Mutational analysis of a minibinder against a Vibrio site-specific integrase

The target is a site-specific integrase from Vibrio, possibly a single domain of it: EQHALSTQLCHESGIRAHELLSLRPSGEVNPSPRDVHPNKFAHLPNESKAYTVNGKGGLIREVQIPNHLAEKLEERRLDTPQQLSDRGVNYESHYNIAGGHKFSDAFSKASSRALGYSNGAHGLRHSYAQNRYEQLANHFERIDVMTIISQELGHFRPDITEVYLR

The starting design is a 68-residue minibinder: QESSILRNGRQTLATFVARGLISRRQARRSLRPFAAVVERRRRAGRDDEDDDDDLFEIFLRLLARFLQ

A model of the two together, with the target as the first chain:
Amino acid sequence: EQHALSTQLCHESGIRAHELLSLRPSGEVNPSPRDVHPNKFAHLPNESKAYTVNGKGGLIREVQIPNHLAEKLEERRLDTPQQLSDRGVNYESHYNIAGGHKFSDAFSKASSRALGYSNGAHGLRHSYAQNRYEQLANHFERIDVMTIISQELGHFRPDITEVYLR
Amino acid sequence: QESSILRNGRQTLATFVARGLISRRQARRSLRPFAAVVERRRRAGRDDEDDDDDLFEIFLRLLARFLQ
């Protein structure tokens, strides 16, 4: 309930629960340099604004937040950033929104009360991927669609399958 | 009893099949190795959120592999 904006951000922009704690508008912080698919963020269903989050390994990645959510997020902008700790990692949060492990736990508990089971906050990123596949599938080859979605979700580890399977 | 990460993968593939985006064969070819990885990690006692996102990344790569 009180986490509704954070839920919408994860669902609509593919943001990890802990990444909510490091949101910044693009231009205040720039994404880390990396090779980016030329059609990343193509065919988004809504006008959006660019933000950054601190992703895995401390790499800063771009996310696109629909304008109506960006307006709500900016209403919660803090005059003085809040220092937070989540699972032993320190964050400087510029917005008064829920995030991190406390958010993912609260989401999971609320889901379990409503449905009898929980897909976890991670289910929101699956929903993002589902919507993006549908939005991109008629425009690009399937392998390009999957590359685009992976990059939008912050998945930049080309050998992860080999590491985890062998 | 299905873990949340495996349930999410199954539901995603089912949605893609229902919407005509992939075939049932492509879904099965993706799901089988994914389920094996999830079970291996679960038996090893690895259930944290970082591991779940790694498994999600693996899910998407397996799916991409079998879309060709």

The site combines a helical surface (including target H126, Q130, Y133, M146 and Y164) with loops bearing N119, H155 and several arginines. The binder meets it mainly through helices 1 and 3. All structures and binding effects described here are computed, not measured. Each step is compared with the parent sequence, the best design up to that point.

1. E49D/F56Y is expected to hurt greatly. In the parent, E49 forms a salt bridge with target R87, and F56 sits among target H122, R125, H126, L153 and H155. An added hydroxyl may fit that pocket poorly, but the mutant cannot be placed reliably, and neither mutation is isolated.

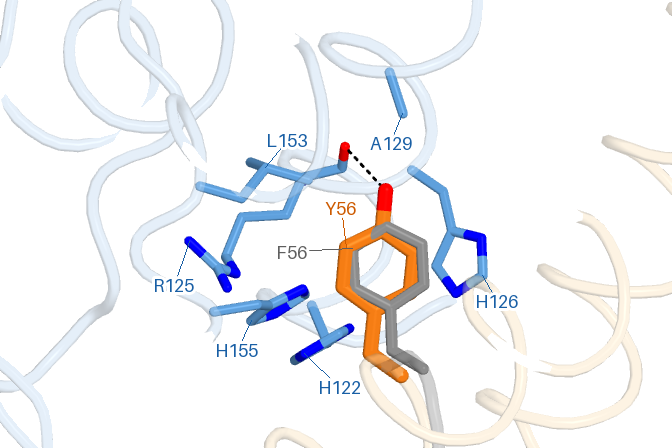
F56Y beside target H122, H126, L153 and H155, with the old side chain gray, the new one orange and target residues blue. The close-ups each come from a single predicted structure, whose polar contacts are dashed; the text goes by what most predictions agree on, which may be fewer bonds.

2. A large loss of affinity is expected from N8A/L67R. The mutant's binding mode is uncertain. Alanine cannot reproduce the hydrogen bond from N8 to the backbone of target N119, while arginine brings positive charge to where L67 meets target Y133, R142 and M146. Either could be responsible.

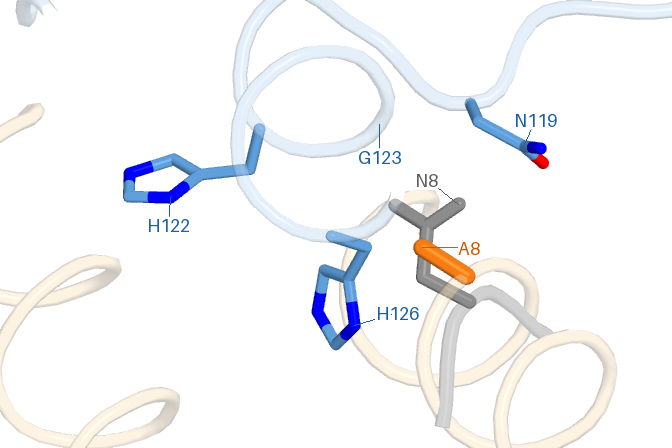
N8A with target N119, H122 and H126.

3. L21Y/R61G is expected to enhance affinity greatly. Tyrosine keeps the leucine's contact with target Y133, whereas glycine gives up the hydrogen bond from R61 to the backbone of target R157. Binder E57 gains a salt bridge to R157, and binder R19 a hydrogen bond to the backbone of target Q130. Removing a positive neighbour plausibly frees E57 to pair with the target, although the tyrosine may also contribute. Both mutations enter the parent sequence.

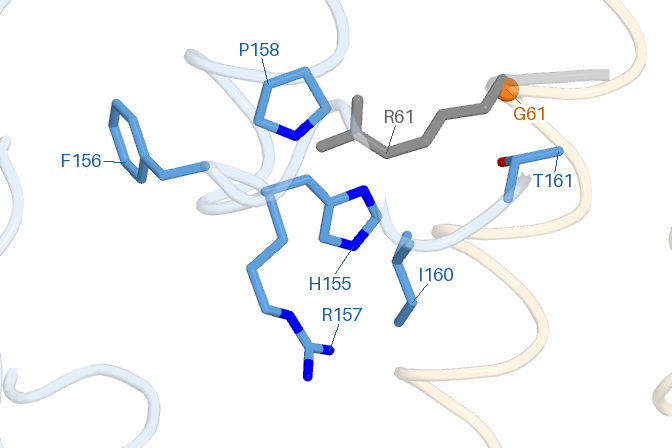
R61G with target R157, P158, I160 and T161.

4. D54F/L67E is expected to hurt. F54 trades salt bridges with target K56 and R157 for contact with target I160 and Y164. E67 loses the leucine's packing against target Y133 and M146, and only grazes R142 and I143. Each side chain seems less suited to its surroundings than the one it replaces.

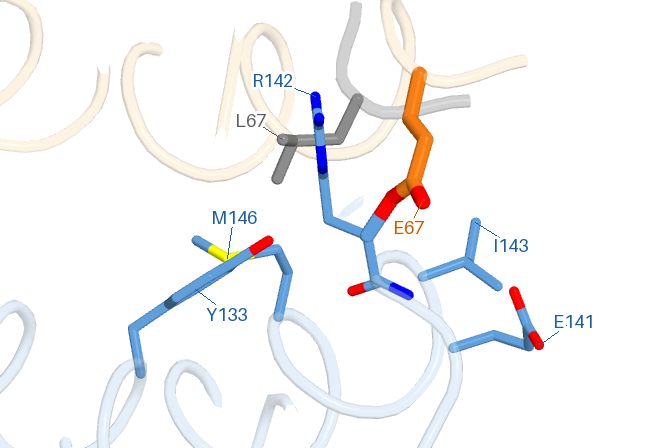
L67E with target Y133, R142, I143 and M146.

5. Little change in affinity is expected with E49M/E57Q, and the parent is kept. M49 loses the bonds to target R87 and S104. Q57 loses the salt bridge to target R157 but still hydrogen-bonds to its backbone. Neither charge appears essential, so the new salt bridge alone is unlikely to explain step 3.

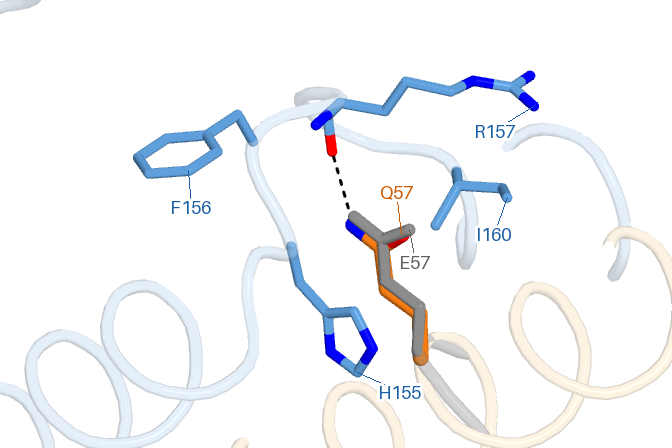
E57Q with target H155, R157 and I160.

6. S4A/T15N is expected to be neutral and is not adopted. A4 still rests against target N119, and N15 against target Q130. Preserving these contacts apparently suffices, even though binder R19 loses its hydrogen bond to the Q130 backbone.

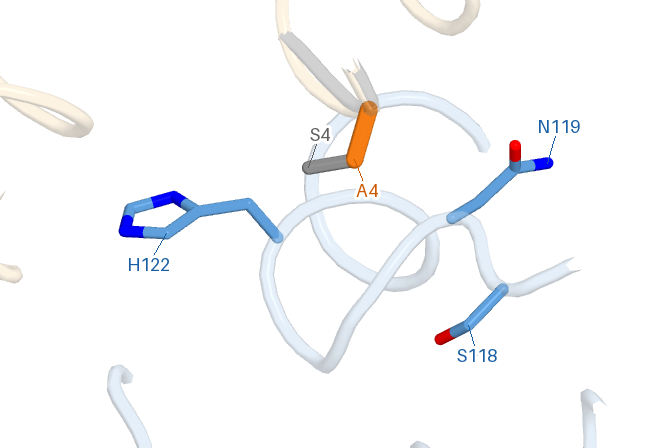
S4A with target S118, N119 and H122.

7. E49Q/L63R is expected to reduce affinity sharply, and yields no dependable model of the complex. Since position 49 tolerates losing its charge in step 5, suspicion falls on L63R, which replaces a hydrophobic partner of target M146 with a charged one.

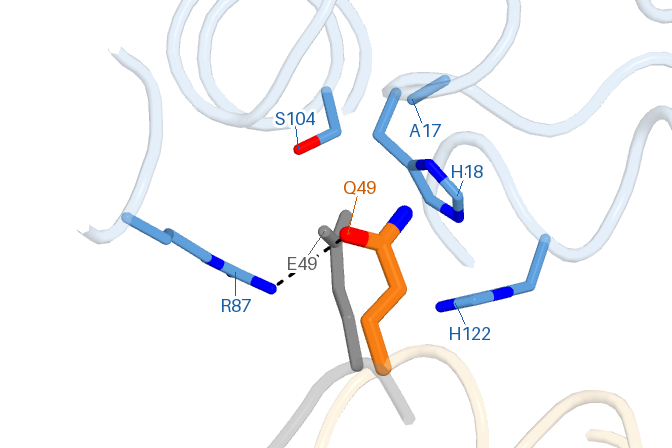
E49Q with target R87, S104 and H122.

8. The pair R7D/L60W is expected to hurt. D7 loses the arginine's hydrogen bond to the backbone of target S118 and most of its contact with Y117. W60 reaches beyond target M146 to A129, I149, S150 and H155, but binder D53 loses its bonds to target R125 and H155. The bulky ring may displace helix 3, though its effect cannot be separated from that of R7D.

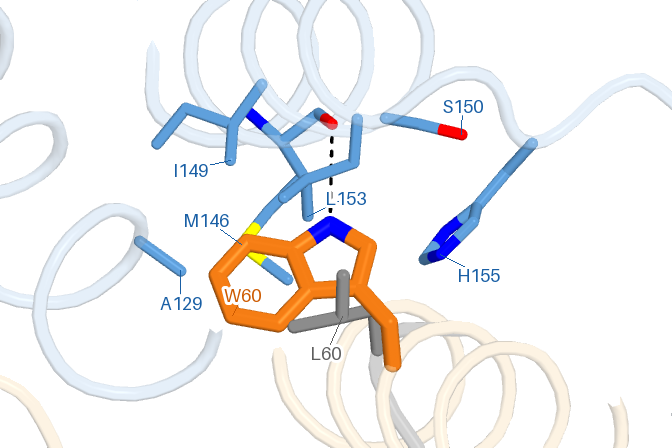
L60W with target A129, M146, I149, S150 and H155.

9. With D50N/L62M, affinity is expected to stay about level, so the parent stands. N50 loses a backbone hydrogen bond to target K56, and M62 keeps contact with target L165 but not T161. The lost interactions seem to matter little.

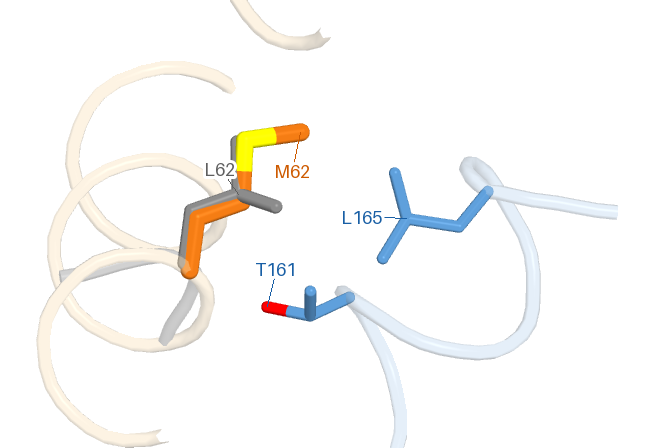
L62M with target T161 and L165.

10. R19I/P33E is expected to hurt badly. Isoleucine can form neither the salt bridge from R19 to target E134 nor its hydrogen bond to the Q130 backbone. Position 33 only brushes target L165, before and after. Loss of the arginine is therefore the likelier cause, particularly its salt bridge, since the hydrogen bond is dispensable in step 6.

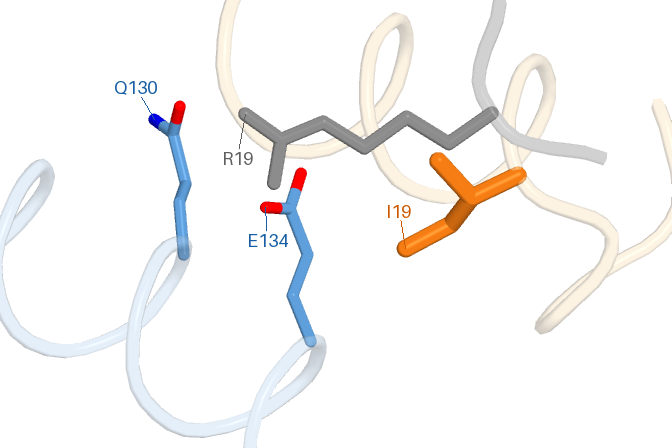
R19I with target Q130 and E134.

11. A steep fall in affinity is expected for F16N/D54E, whose position on the target is unresolved. Asparagine removes the ring that lies against target Q130 and Y133. Glutamate keeps the charge that D54 offers target K56 and R157, but lengthens its reach. F16N is the more drastic change, yet both substitutions at position 54 occur in poorer designs.

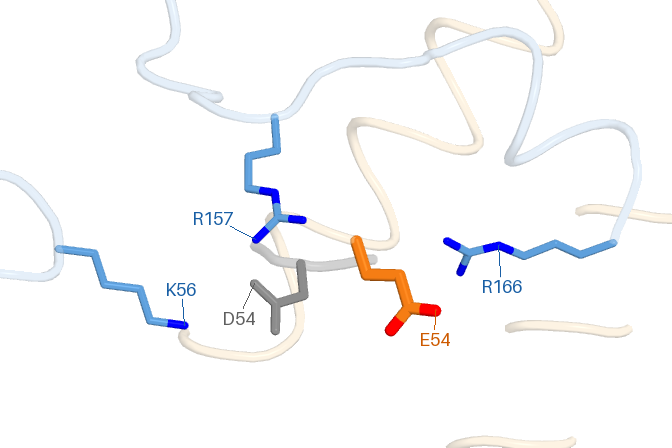
D54E with target K56 and R157.

12. P33L/A36R is expected to help. L33 makes only glancing contact with target Y164 and L165, and R36, like the alanine, makes no lasting contact. Elsewhere, binder R40 now meets target Y164, and binder E49 nestles against target R87. The benefit may be indirect, perhaps because removing proline regularizes helix 2. Both mutations are carried forward.

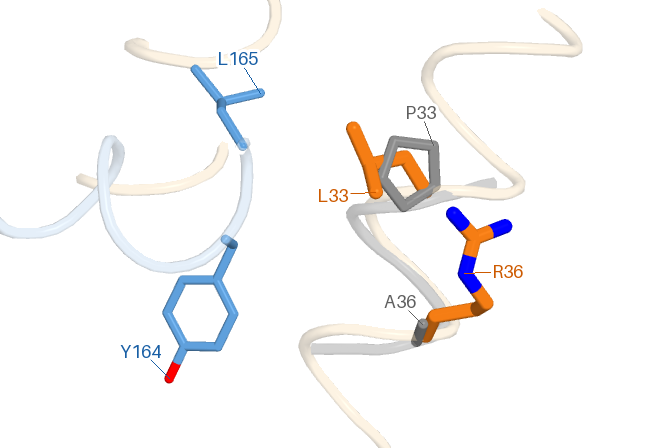
P33L/A36R with target Y164 and L165.

13. D47E/A64F is expected to reduce affinity. Position 47 stays clear of the target. F64 touches target M146 as alanine does, but binder L60 and L63 lose contact with that methionine, and binder L67 no longer packs against target R142. The ring probably holds helix 3 away from the surface.

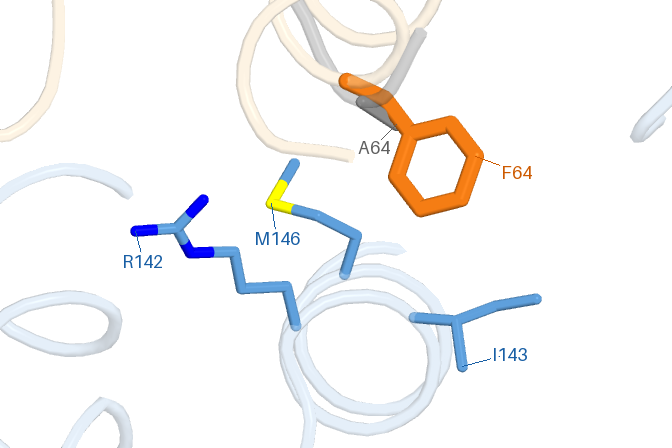
A64F with target R142, I143 and M146.

14. No appreciable effect is expected from S4A/L67V, and the parent remains. A4 again keeps contact with target N119. V67 no longer reaches target M146 but still meets Y133 and R142, suggesting that a smaller hydrophobic residue is adequate.

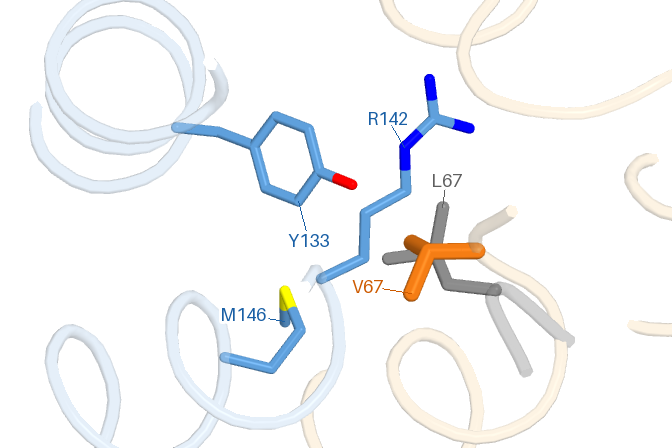
L67V with target Y133, R142 and M146.

15. L60F/A64F is expected to hurt. Both rings retain target M146, with F60 adding I149 and S150, and F64 adding I143 and T147. However, binder N8 and Q11 lose their hydrogen bonds to target N119. Together with steps 8 and 13, this suggests that bulk near M146 gains local contacts at the expense of the wider fit.

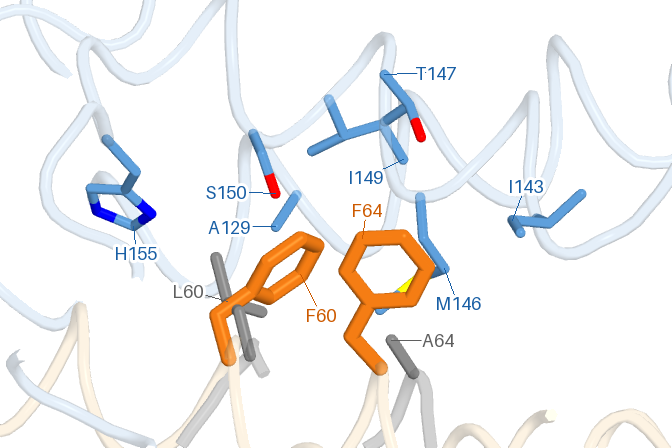
L60F/A64F with target I143, M146, T147, I149 and S150.

16. D50P/E57P is expected to reduce affinity substantially. P50 loses contact with target K56. P57 shifts towards target S150 and L153 and loses its bonds to F156 and R157, while binder E49 and D54 lose salt bridges to target R87 and R157. Because amides are tolerated at both positions, distortion of helix 3 by proline is the probable cause.

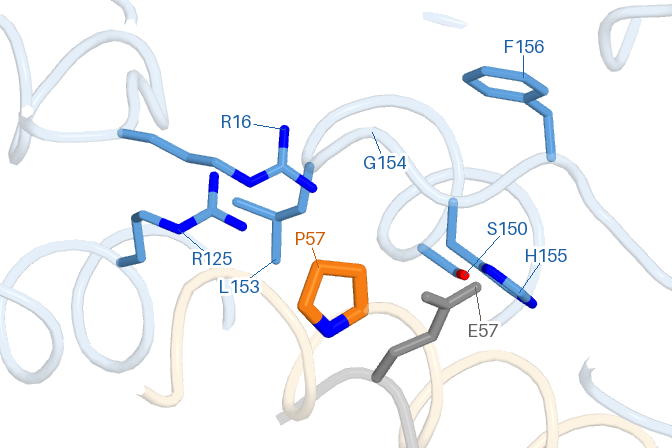
E57P with target S150, L153, H155 and F156.

17. D50S/L67F is expected to leave affinity essentially unchanged and is not retained. S50, like N50, has only slight contact with target K56. F67 keeps target Y133, R142 and M146 and adds I143. Position 67 thus seems to depend more on hydrophobicity than on size.

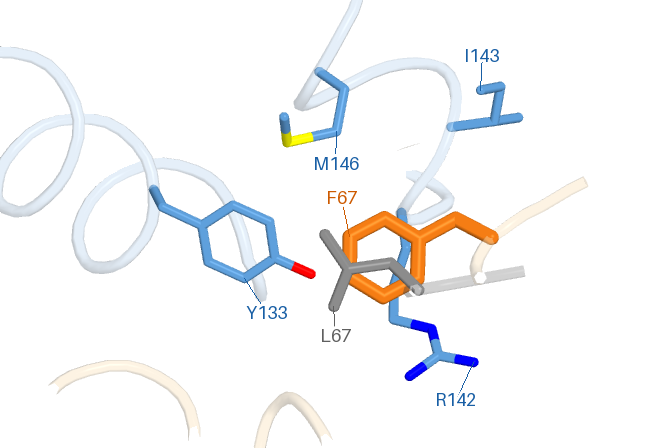
L67F with target Y133, R142, I143 and M146.

The best design, L21Y/P33L/A36R/R61G, comes from step 12. It has a confidently modelled interface and is expected to bind far better than the starting design: QESSILRNGRQTLATFVARGYISRRQARRSLRLFARVVERRRRAGRDDEDDDDDLFEIFLGLLARFLQ

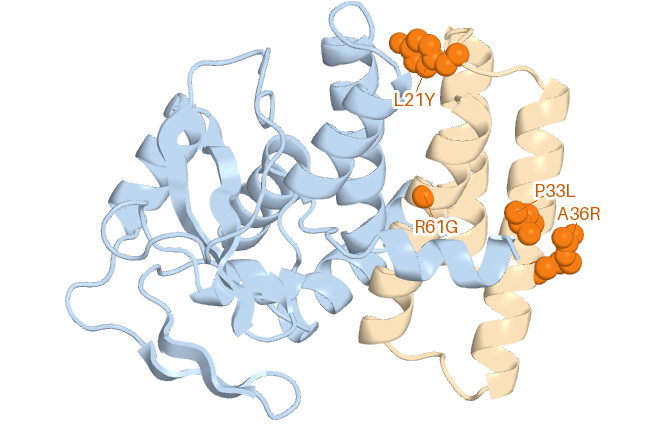
The final complex, with the target pale blue, the binder pale orange and side chains that differ from the start as orange spheres.

Bearing in mind that mutations are tested in pairs, the predictions favor a close-fitting hydrophobic face against target M146: leucine at binder positions 60 and 63, alanine at 64, and leucine, valine or phenylalanine at 67. They also favor keeping binder F16 against target Q130 and Y133, and binder F56 in the pocket lined by target H126, L153 and H155. The preferred polar contacts run from binder R7 and N8 to the target's 117–119 loop, from binder R19 to target E134, and from binder D53 and D54 to the target's arginines. Tyrosine at 21 with glycine at 61 gives the largest predicted gain, and leucine at 33 with arginine at 36 adds to it.

Binder positions 4, 15 and 62 accept conservative changes, and the charges at 49, 50 and 57 appear optional. The predictions argue against aromatic bulk at 60 or 64, charge at 63 or 67, and proline within helix 3.